The target is a bacterial RidA family protein.

Target sequence: MLDPKSVPLSPAIAAGDFLFLSGQIAFGPDGAMAGDDIASQTHQVFRNIQAVLATHGATLENVVNATVYLTDPEDFAAFNTVYADYFPGTPPARTTVIAGLLAGARVELTVIARQSSKDTASGPGM

Starting nanobody, numbered sequentially along the chain: QVQLVESGGGLVQPGRSLRLSCAASGYELSLSGTAWYRQAPGKQRELVASITRSGITDYADSVKGRFTISRDNGKNTVYLQMNSLKPEDTAVYYCNVVSKDYWGQGTQVTVSS

Backbone model:
């Protein structure tokens, strides 16, 4: 069971201008895998990434690097169809590989985002 | 300012149809995929249907064959046609722009005899 709250990892770590996210698989808010197919899982993975980015005031537009792990090479085309809609402008640099994944996941995705340090320093200026 | 406004919800009897609309302003829906989600009381928000920029659609198993997502770029609007409605379809329905994580405030659909 890969519950981020029960394993020794941070959802994200800021270092300089960069925000490093832990890999996300398609666990929904209730802890269950979101569907069995690559399209449903890819949507959920992105929602999980967006949720983590938002806690740091970031969006997918801030993502500069993505590492994609797929379990089945036949999922590549369908994965890309969904993936492309999350990056309608210039997509981040990307590595995609086939790997074994935990918890029955078909996809795992980690991203690095870039923010200005001024954005984080000026936010709570009250 | 980006706004997504859902409409078309209401109270209907089982077996009837509704069409939901999601009208966008301040953002062109053709630039990103759009999805419909729903949230029933006491439940988590769940994906119902999605349409990509290129028009490829996908549906949750629970609604396949009954619901149809479509987009009218000229009106900057995405629709959800909901046929053969069941009590378990009762929820607030939300429209989402997937790349930007923009959400509307939702429209209530209630299916009850």
């Amino acid at each position: 069971m890969l519950d981020p709250k029960s394993v020794p990892l941070s959802p994200a770590i800021a270092a300089g201008d960069f925000l490093f996210l832990s890999g996300q698989i398609a666990f929904g808010p209730d802890g269950a895998m979101a569907g069995d197919d690559i399209a449903s899982q890819t949507h959920q993975v992105f929602r999980n990434i967006q949720a983590v980015l938002a806690t740091h005031g970031a969006t997918l537009e801030n993502v500069v690097n993505a590492t994609v792990y797929l379990t089945d090479p036949e999922d590549f085309a369908a994965f890309n169809t969904v993936y492309a809609d999350y990056f309608p402008g210039t997509p981040p640099a990307r590595t995609t590989v086939i790997a074994g994944l935990l918890a029955g996941a078909r996809v795992e995705l980690t991203v690095i985002a870039r923010q200005s340090s001024k954005d984080t320093a000026s936010g709570p200026g009250m | 300012q980006v706004q997504l406004v859902e409409s078309g919800g209401g109270l209907v009897q089982p077996g009837r149809s509704l069409r939901l609309s999601c009208a966008a302003s301040g953002y062109e829906l053709s630039l990103s995929g759009t999805a419909w989600y729903r949230q029933a009381p006491g439940k988590q928000r769940e994906l119902v249907a999605s349409i990509t920029r290129s028009g490829i659609t996908d549906y949750a198993d629970s609604v396949k064959g009954r619901f149809t997502i479509s987009r009218d770029n000229g009106k900057n609007t995405v629709y959800l046609q909901m046929n053969s409605l069941k009590p378990e379809d009762t929820a607030v329905y939300y429209c989402n722009v997937v790349s930007k994580d923009y959400w509307g405030q939702g429209t209530q659909v209630t299916v009850s005899s």

All structures and changes in binding described here are computed, and none has been checked by experiment.

What does R53S/D58N/V98S do to the starting design, our first template? Binder R53 forms a salt bridge with target D85 and hydrogen bonds to the backbone of A84 and P88. Binder D58 lies near the like-charged target D37, and V98 rests against target D85 and Y86.

Result: Predicted binding is much weaker, and the mutant has no reliable placement. Losing the arginine or the valine could outweigh any relief of repulsion, but the substitutions cannot be judged separately.

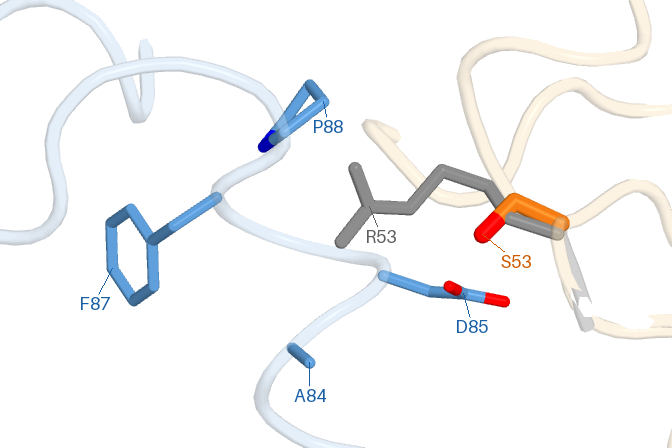
R53S is laid onto the earlier design's pose near target A84, D85 and P88, with the old side chain gray, the new one orange and target residues blue. Throughout, dashed lines are the polar contacts of just the one model drawn; some don't hold up in repeat predictions, and the text doesn't count them.

How does S32E/K100D/D101L fare? In the binder's CDR1, S32 grazes target D85. In CDR3, K100 pairs with target E61 and D101 lies against Q50.

Result: The calculation strongly disfavors it and finds no convincing complex. New carboxylates would face target D85 and E61, so repulsion is a plausible cause.

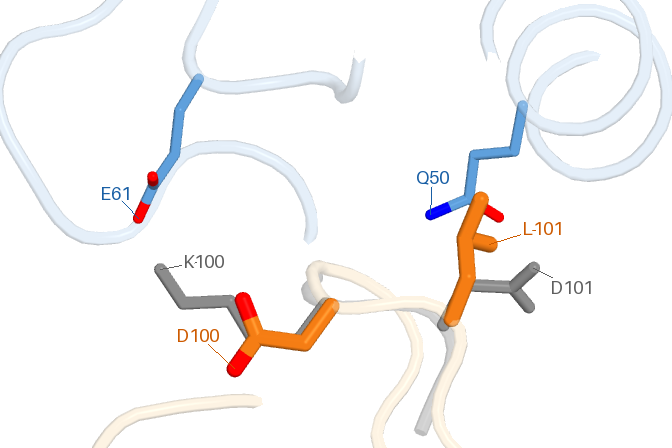
D101L and K100D are laid onto the earlier design's pose beside target Q50 and E61.

What about T52F/K100R/D101Y? Binder T52, in CDR2, touches target D85, while K100 and D101 meet target E61 and Q50.

Result: A large predicted loss follows, with the binding mode left uncertain. Arginine preserves the positive charge, so the aromatic rings may be too bulky, though no substitution is isolated.

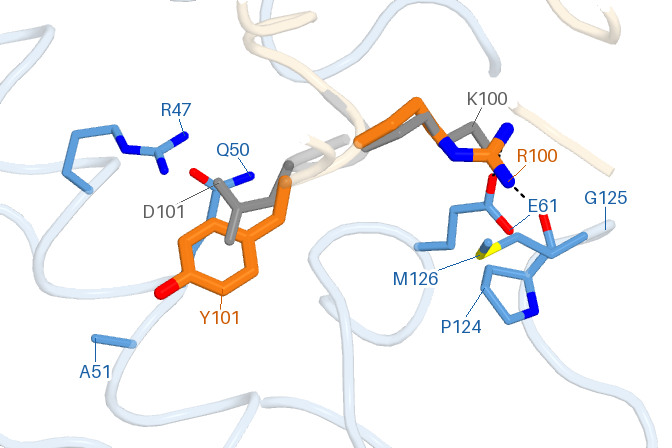
D101Y and K100R are shown with target R47, Q50 and E61.

What happens with L31D/T52M/I56V? Binder L31 and I56 only brush target P88 and T81, respectively, and T52 touches D85.

Result: Predicted binding is much stronger, and this mutant becomes the template. M52 reaches across target H43, T81, V82 and D85, V56 settles against T81, and D31 remains marginal. Binder S50 now packs against and hydrogen bonds to target H43, and D58 meets A39. The flexible methionine probably fills space that threonine left open, but the gain belongs to the set as a whole.

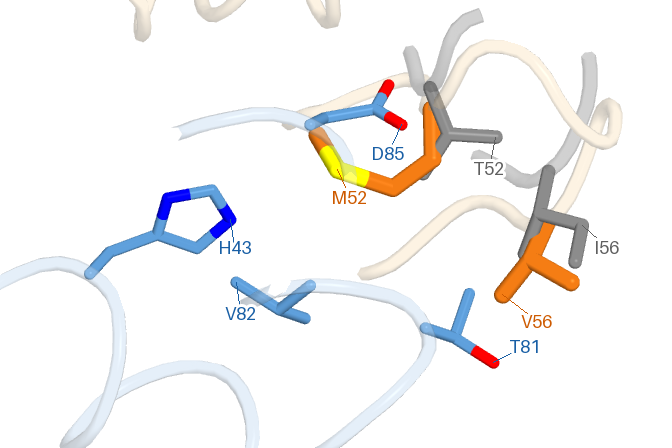
T52M and I56V are shown with target H43, T81, V82 and D85.

How does the new template respond to S50Y/S54P/D58N? All lie in the binder's CDR2, where S50 bonds to target H43, S54 skims T81, and D58 touches A39 near D37.

Result: This mutant is heavily disfavored by the calculation and cannot be placed with confidence. Tyrosine may crowd H43, or proline may distort the loop. The effect of N58 itself remains unknown.

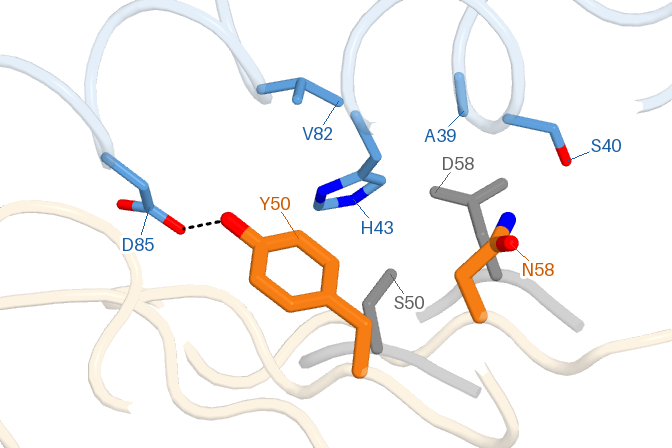
S50Y and D58N are shown with target A39, S40 and H43.

What does D31S/S32N/S50A change? Binder D31 hardly reaches target P88, S32 in this template hydrogen bonds to the backbone of D85, and S50 bonds to H43.

Result: Predicted binding is far weaker. S31 and N32 reproduce the old contacts, but A50 loses the hydrogen bond and scarcely meets H43. Binder M52 also lets go of target T81 and V82. The missing hydroxyl at position 50 is the likeliest culprit, although it is not tested alone here.

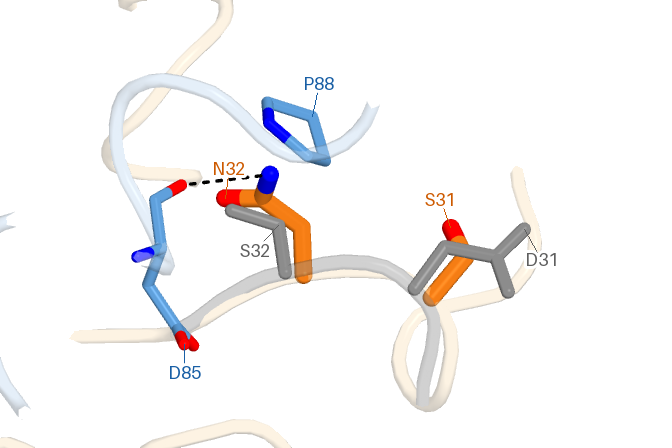
S32N and D31S are shown beside target D85 and P88.

What is the effect of V98S alone? The side chain of this CDR3 valine packs against target D85 and Y86, and its backbone hydrogen bonds to Q50.

Result: The predicted loss is large, and no dependable pose emerges. Serine has the same backbone groups, which points to the valine's nonpolar side chain as the important part.

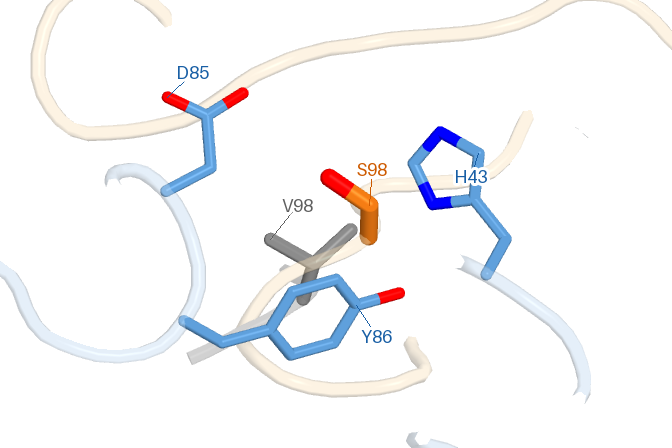
V98S is shown among target H43, D85 and Y86.

And V98T? Threonine is branched like the valine that lies against target D85 and Y86, but has a hydroxyl in place of one methyl group.

Result: The calculation strongly disfavors this too, again without a settled complex. Shape seems insufficient, perhaps because burying a hydroxyl costs its hydrogen bonds to water.

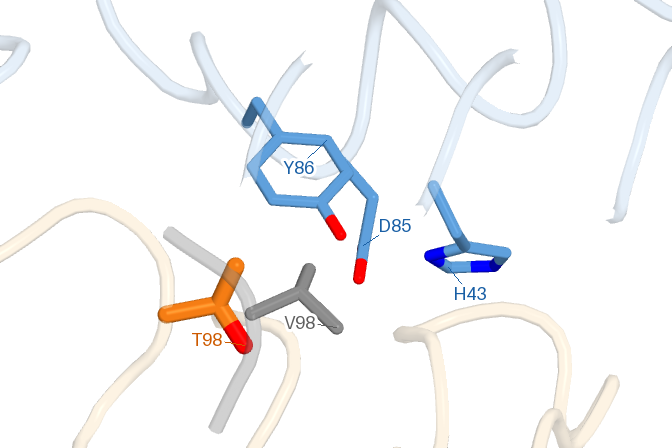
V98T is shown with target H43, D85 and Y86.

What does S99Y do next door? The small binder S99 sits against target Y86 and P88.

Result: Predicted binding becomes much weaker. Y99 touches target L60, E61, F87 and P88, but leaves Y86, and the binder shifts on the target. The ring apparently finds room only by disturbing the rest of the interface, so a longer list of neighbors need not mean a better fit.

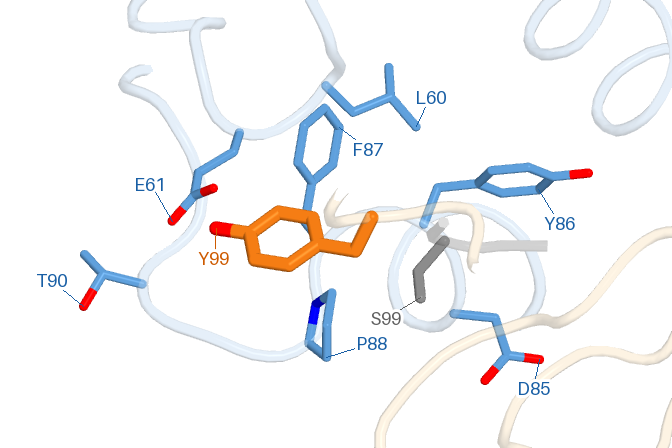
S99Y is shown with target L60, E61, Y86, F87 and P88.

How does D101N compare with the template? Binder D101 rests on target Q50, and the substitution keeps its size while removing its charge.

Result: There is a predicted gain, and N101 is carried forward. It lies against Q50 just as the aspartate did, so the contacts do not explain the difference. A neutral amide may be easier to bring toward a surface that includes the acidic E61 and D85.

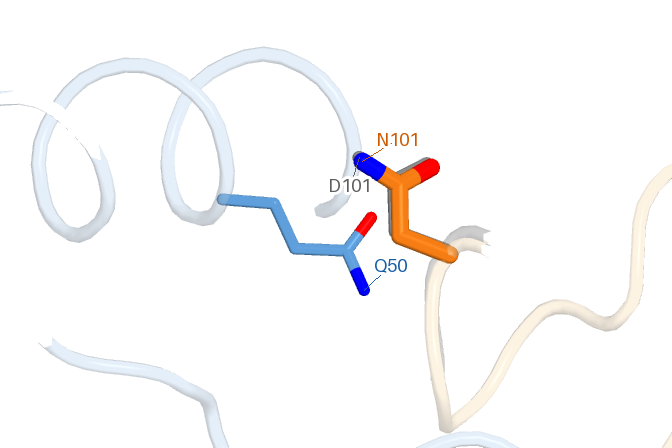
D101N is shown beside target Q50.

What follows from R53I? Binder R53 makes a salt bridge to target D85, hydrogen bonds to the backbone of A84, and packs against D85 and P88.

Result: The mutant is strongly disfavored by the calculation. I53 retains the packing and its own backbone hydrogen bond to D85, but the salt bridge and the bond to A84 vanish. Binder S32 also loses its bond to D85, and S50 its packing on H43. The arginine's charged tip thus appears to supply an anchor that hydrocarbon cannot replace.

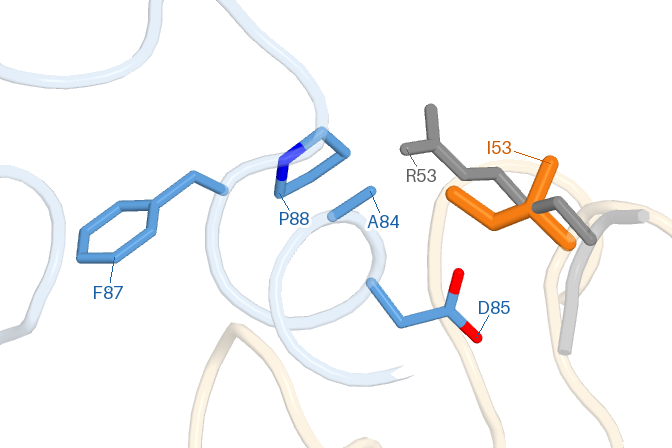
R53I is shown with target A84, D85 and P88.

How does R53L/S54R/D58S fare? It replaces the binder arginine paired with target D85, introduces another where S54 grazes T81, and removes the acid near target D37.

Result: A large loss is predicted, with no trustworthy arrangement of the chains. An arginine one position along seems unable to stand in for R53, though the other substitutions may also do harm.

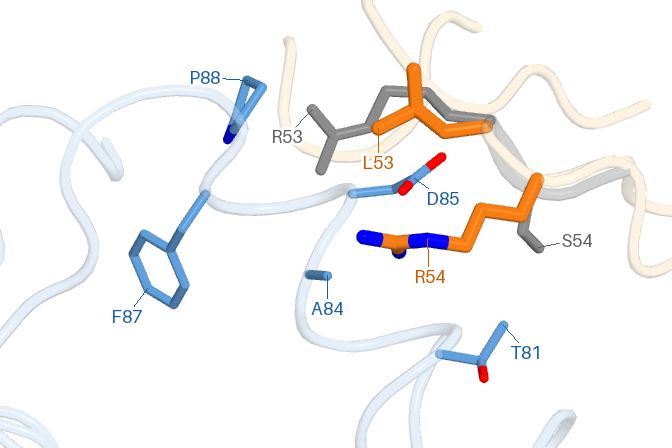
R53L and S54R are laid onto the earlier design's pose near target T81, D85 and P88.

What about S99I? This puts a branched, nonpolar side chain where the binder's serine meets target Y86 and P88.

Result: Predicted binding is far weaker, and the binder's position is unresolved. Together with S99Y, this suggests that the site has little spare room.

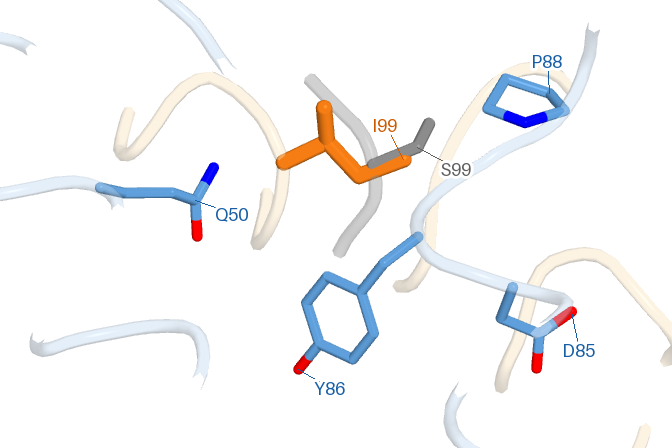
S99I is shown with target D85, Y86 and P88.

What happens with S50G? It removes the binder side chain that touches and hydrogen bonds to target H43.

Result: The calculation disfavors it by a wide margin. G50 makes no lasting contact with the target, and although D58 no longer sits near target D37, that does not compensate. As in the mutant containing S50A, the lost bond to H43 is a likely reason, and glycine may also loosen the strand.

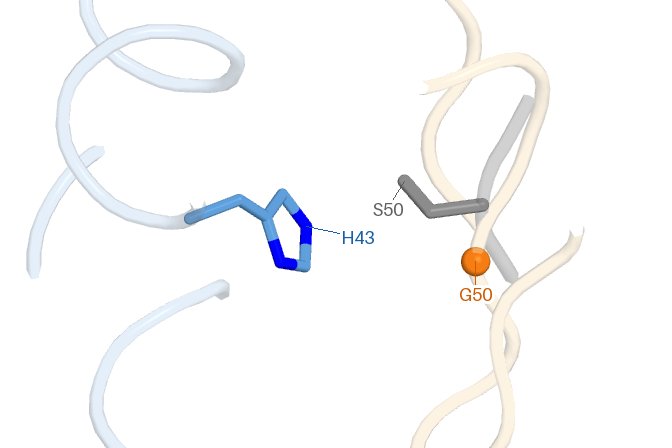
S50G is shown beside target H43.

How does V98A behave? Alanine is nonpolar like the binder valine against target D85 and Y86, but smaller.

Result: The predicted loss is again large, and no credible pose is found. With serine and threonine also disfavored, this position appears to need both the bulk and the nonpolar surface of valine.

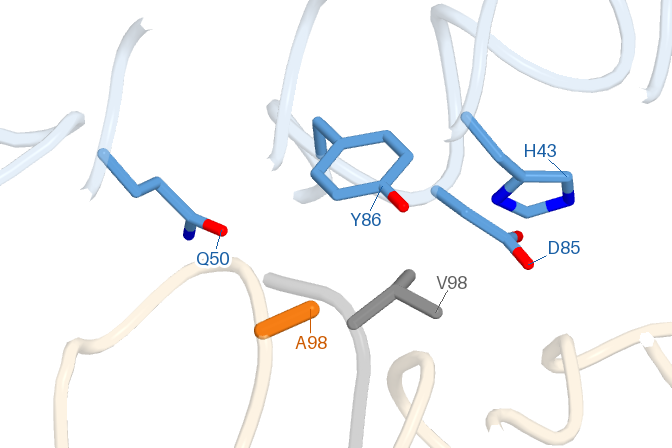
V98A is shown with target Q50, D85 and Y86.

What does M52D do? Binder M52 spans target H43, T81, V82 and D85.

Result: Predicted binding is much weaker, with no well-defined complex. Aspartate is probably too short to cover this patch, and it would bring a negative charge close to D85.

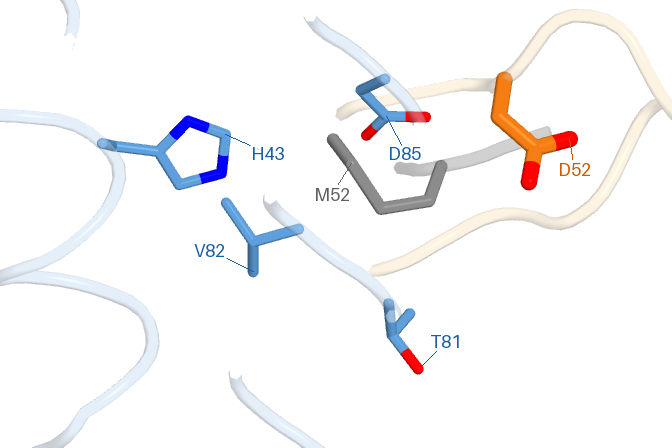
M52D is shown with target H43, T81, V82 and D85.

What is the effect of S32K? Binder S32 hydrogen bonds to the backbone of target D85, and lysine brings a long, positively charged side chain.

Result: It is strongly disfavored by the calculation, which leaves the placement in doubt. A nearby acid does not guarantee a salt bridge. The lysine may simply be too long for a close approach to the backbone, which would also fit the earlier mutant containing S32E.

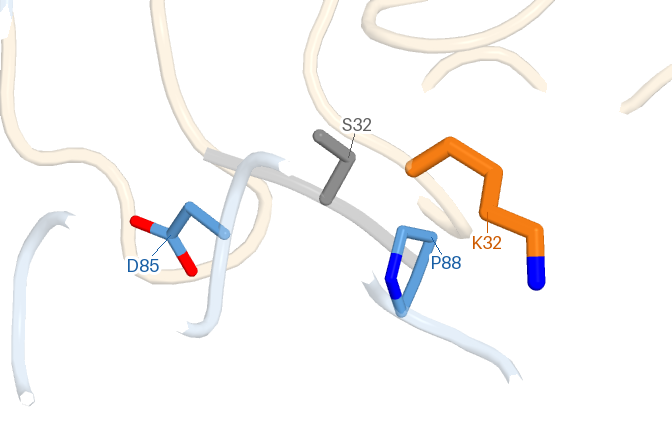
S32K is shown near target D85 and P88.

How does D58H fare? Binder D58 touches target A39 and lies close to the negative charge of D37.

Result: Predicted binding is stronger, and the mutant becomes the template. H58 keeps the contact with A39, adds a hydrogen bond to target S40, and removes the pairing of like charges. Both changes may help. Asparagine and serine also remove the charge, but they appeared only alongside other substitutions, so histidine may not be the only option.

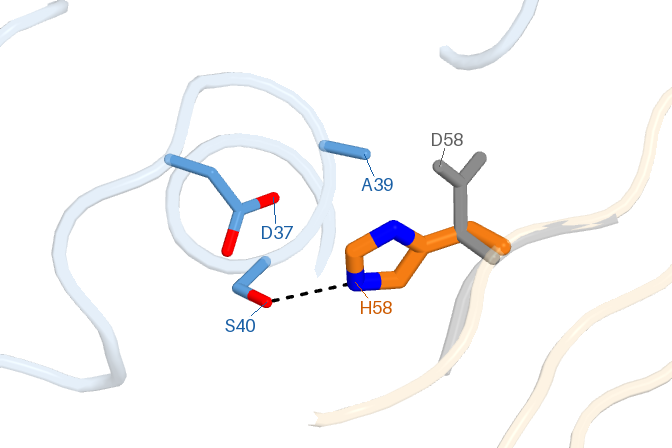
D58H is shown with target D37, A39 and S40.

The best design overall carries L31D/T52M/I56V/D58H/D101N. Its modelled interface is confident, and its predicted binding is much stronger than that of the starting nanobody.

Final sequence: QVQLVESGGGLVQPGRSLRLSCAASGYELSDSGTAWYRQAPGKQRELVASIMRSGVTHYADSVKGRFTISRDNGKNTVYLQMNSLKPEDTAVYYCNVVSKNYWGQGTQVTVSS

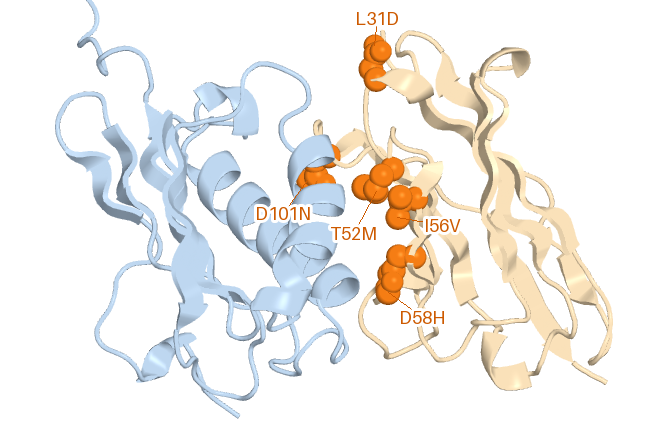
The whole final complex has the target in pale blue and the binder in pale orange, with side chains that differ from the start as orange spheres.

The predictions favor a binder built around target D85 and its neighbors. Binder R53 supplies a positive partner for D85 and reaches the backbone of A84 and P88, while S32 and the backbone of G33 add hydrogen bonds to D85. Position 52 suits a long, flexible, nonpolar side chain across target H43, T81, V82 and D85, with V56 beside it on T81. Position 50 suits a small hydroxyl directed at H43. In CDR3, valine is preferred at 98 and a small residue at 99, both against target Y86.

Around this core, the calculation favors histidine at binder position 58, facing target A39 and S40, and a neutral amide at 101, facing Q50. Binder K100 retains its salt bridge to target E61, although it is never varied alone. What the predictions disfavor is bulk at 32 or 99, a smaller or more polar residue at 98, the loss of S50 or R53, and acidic side chains at 52, 58 or 101 on this acid-rich face of the target.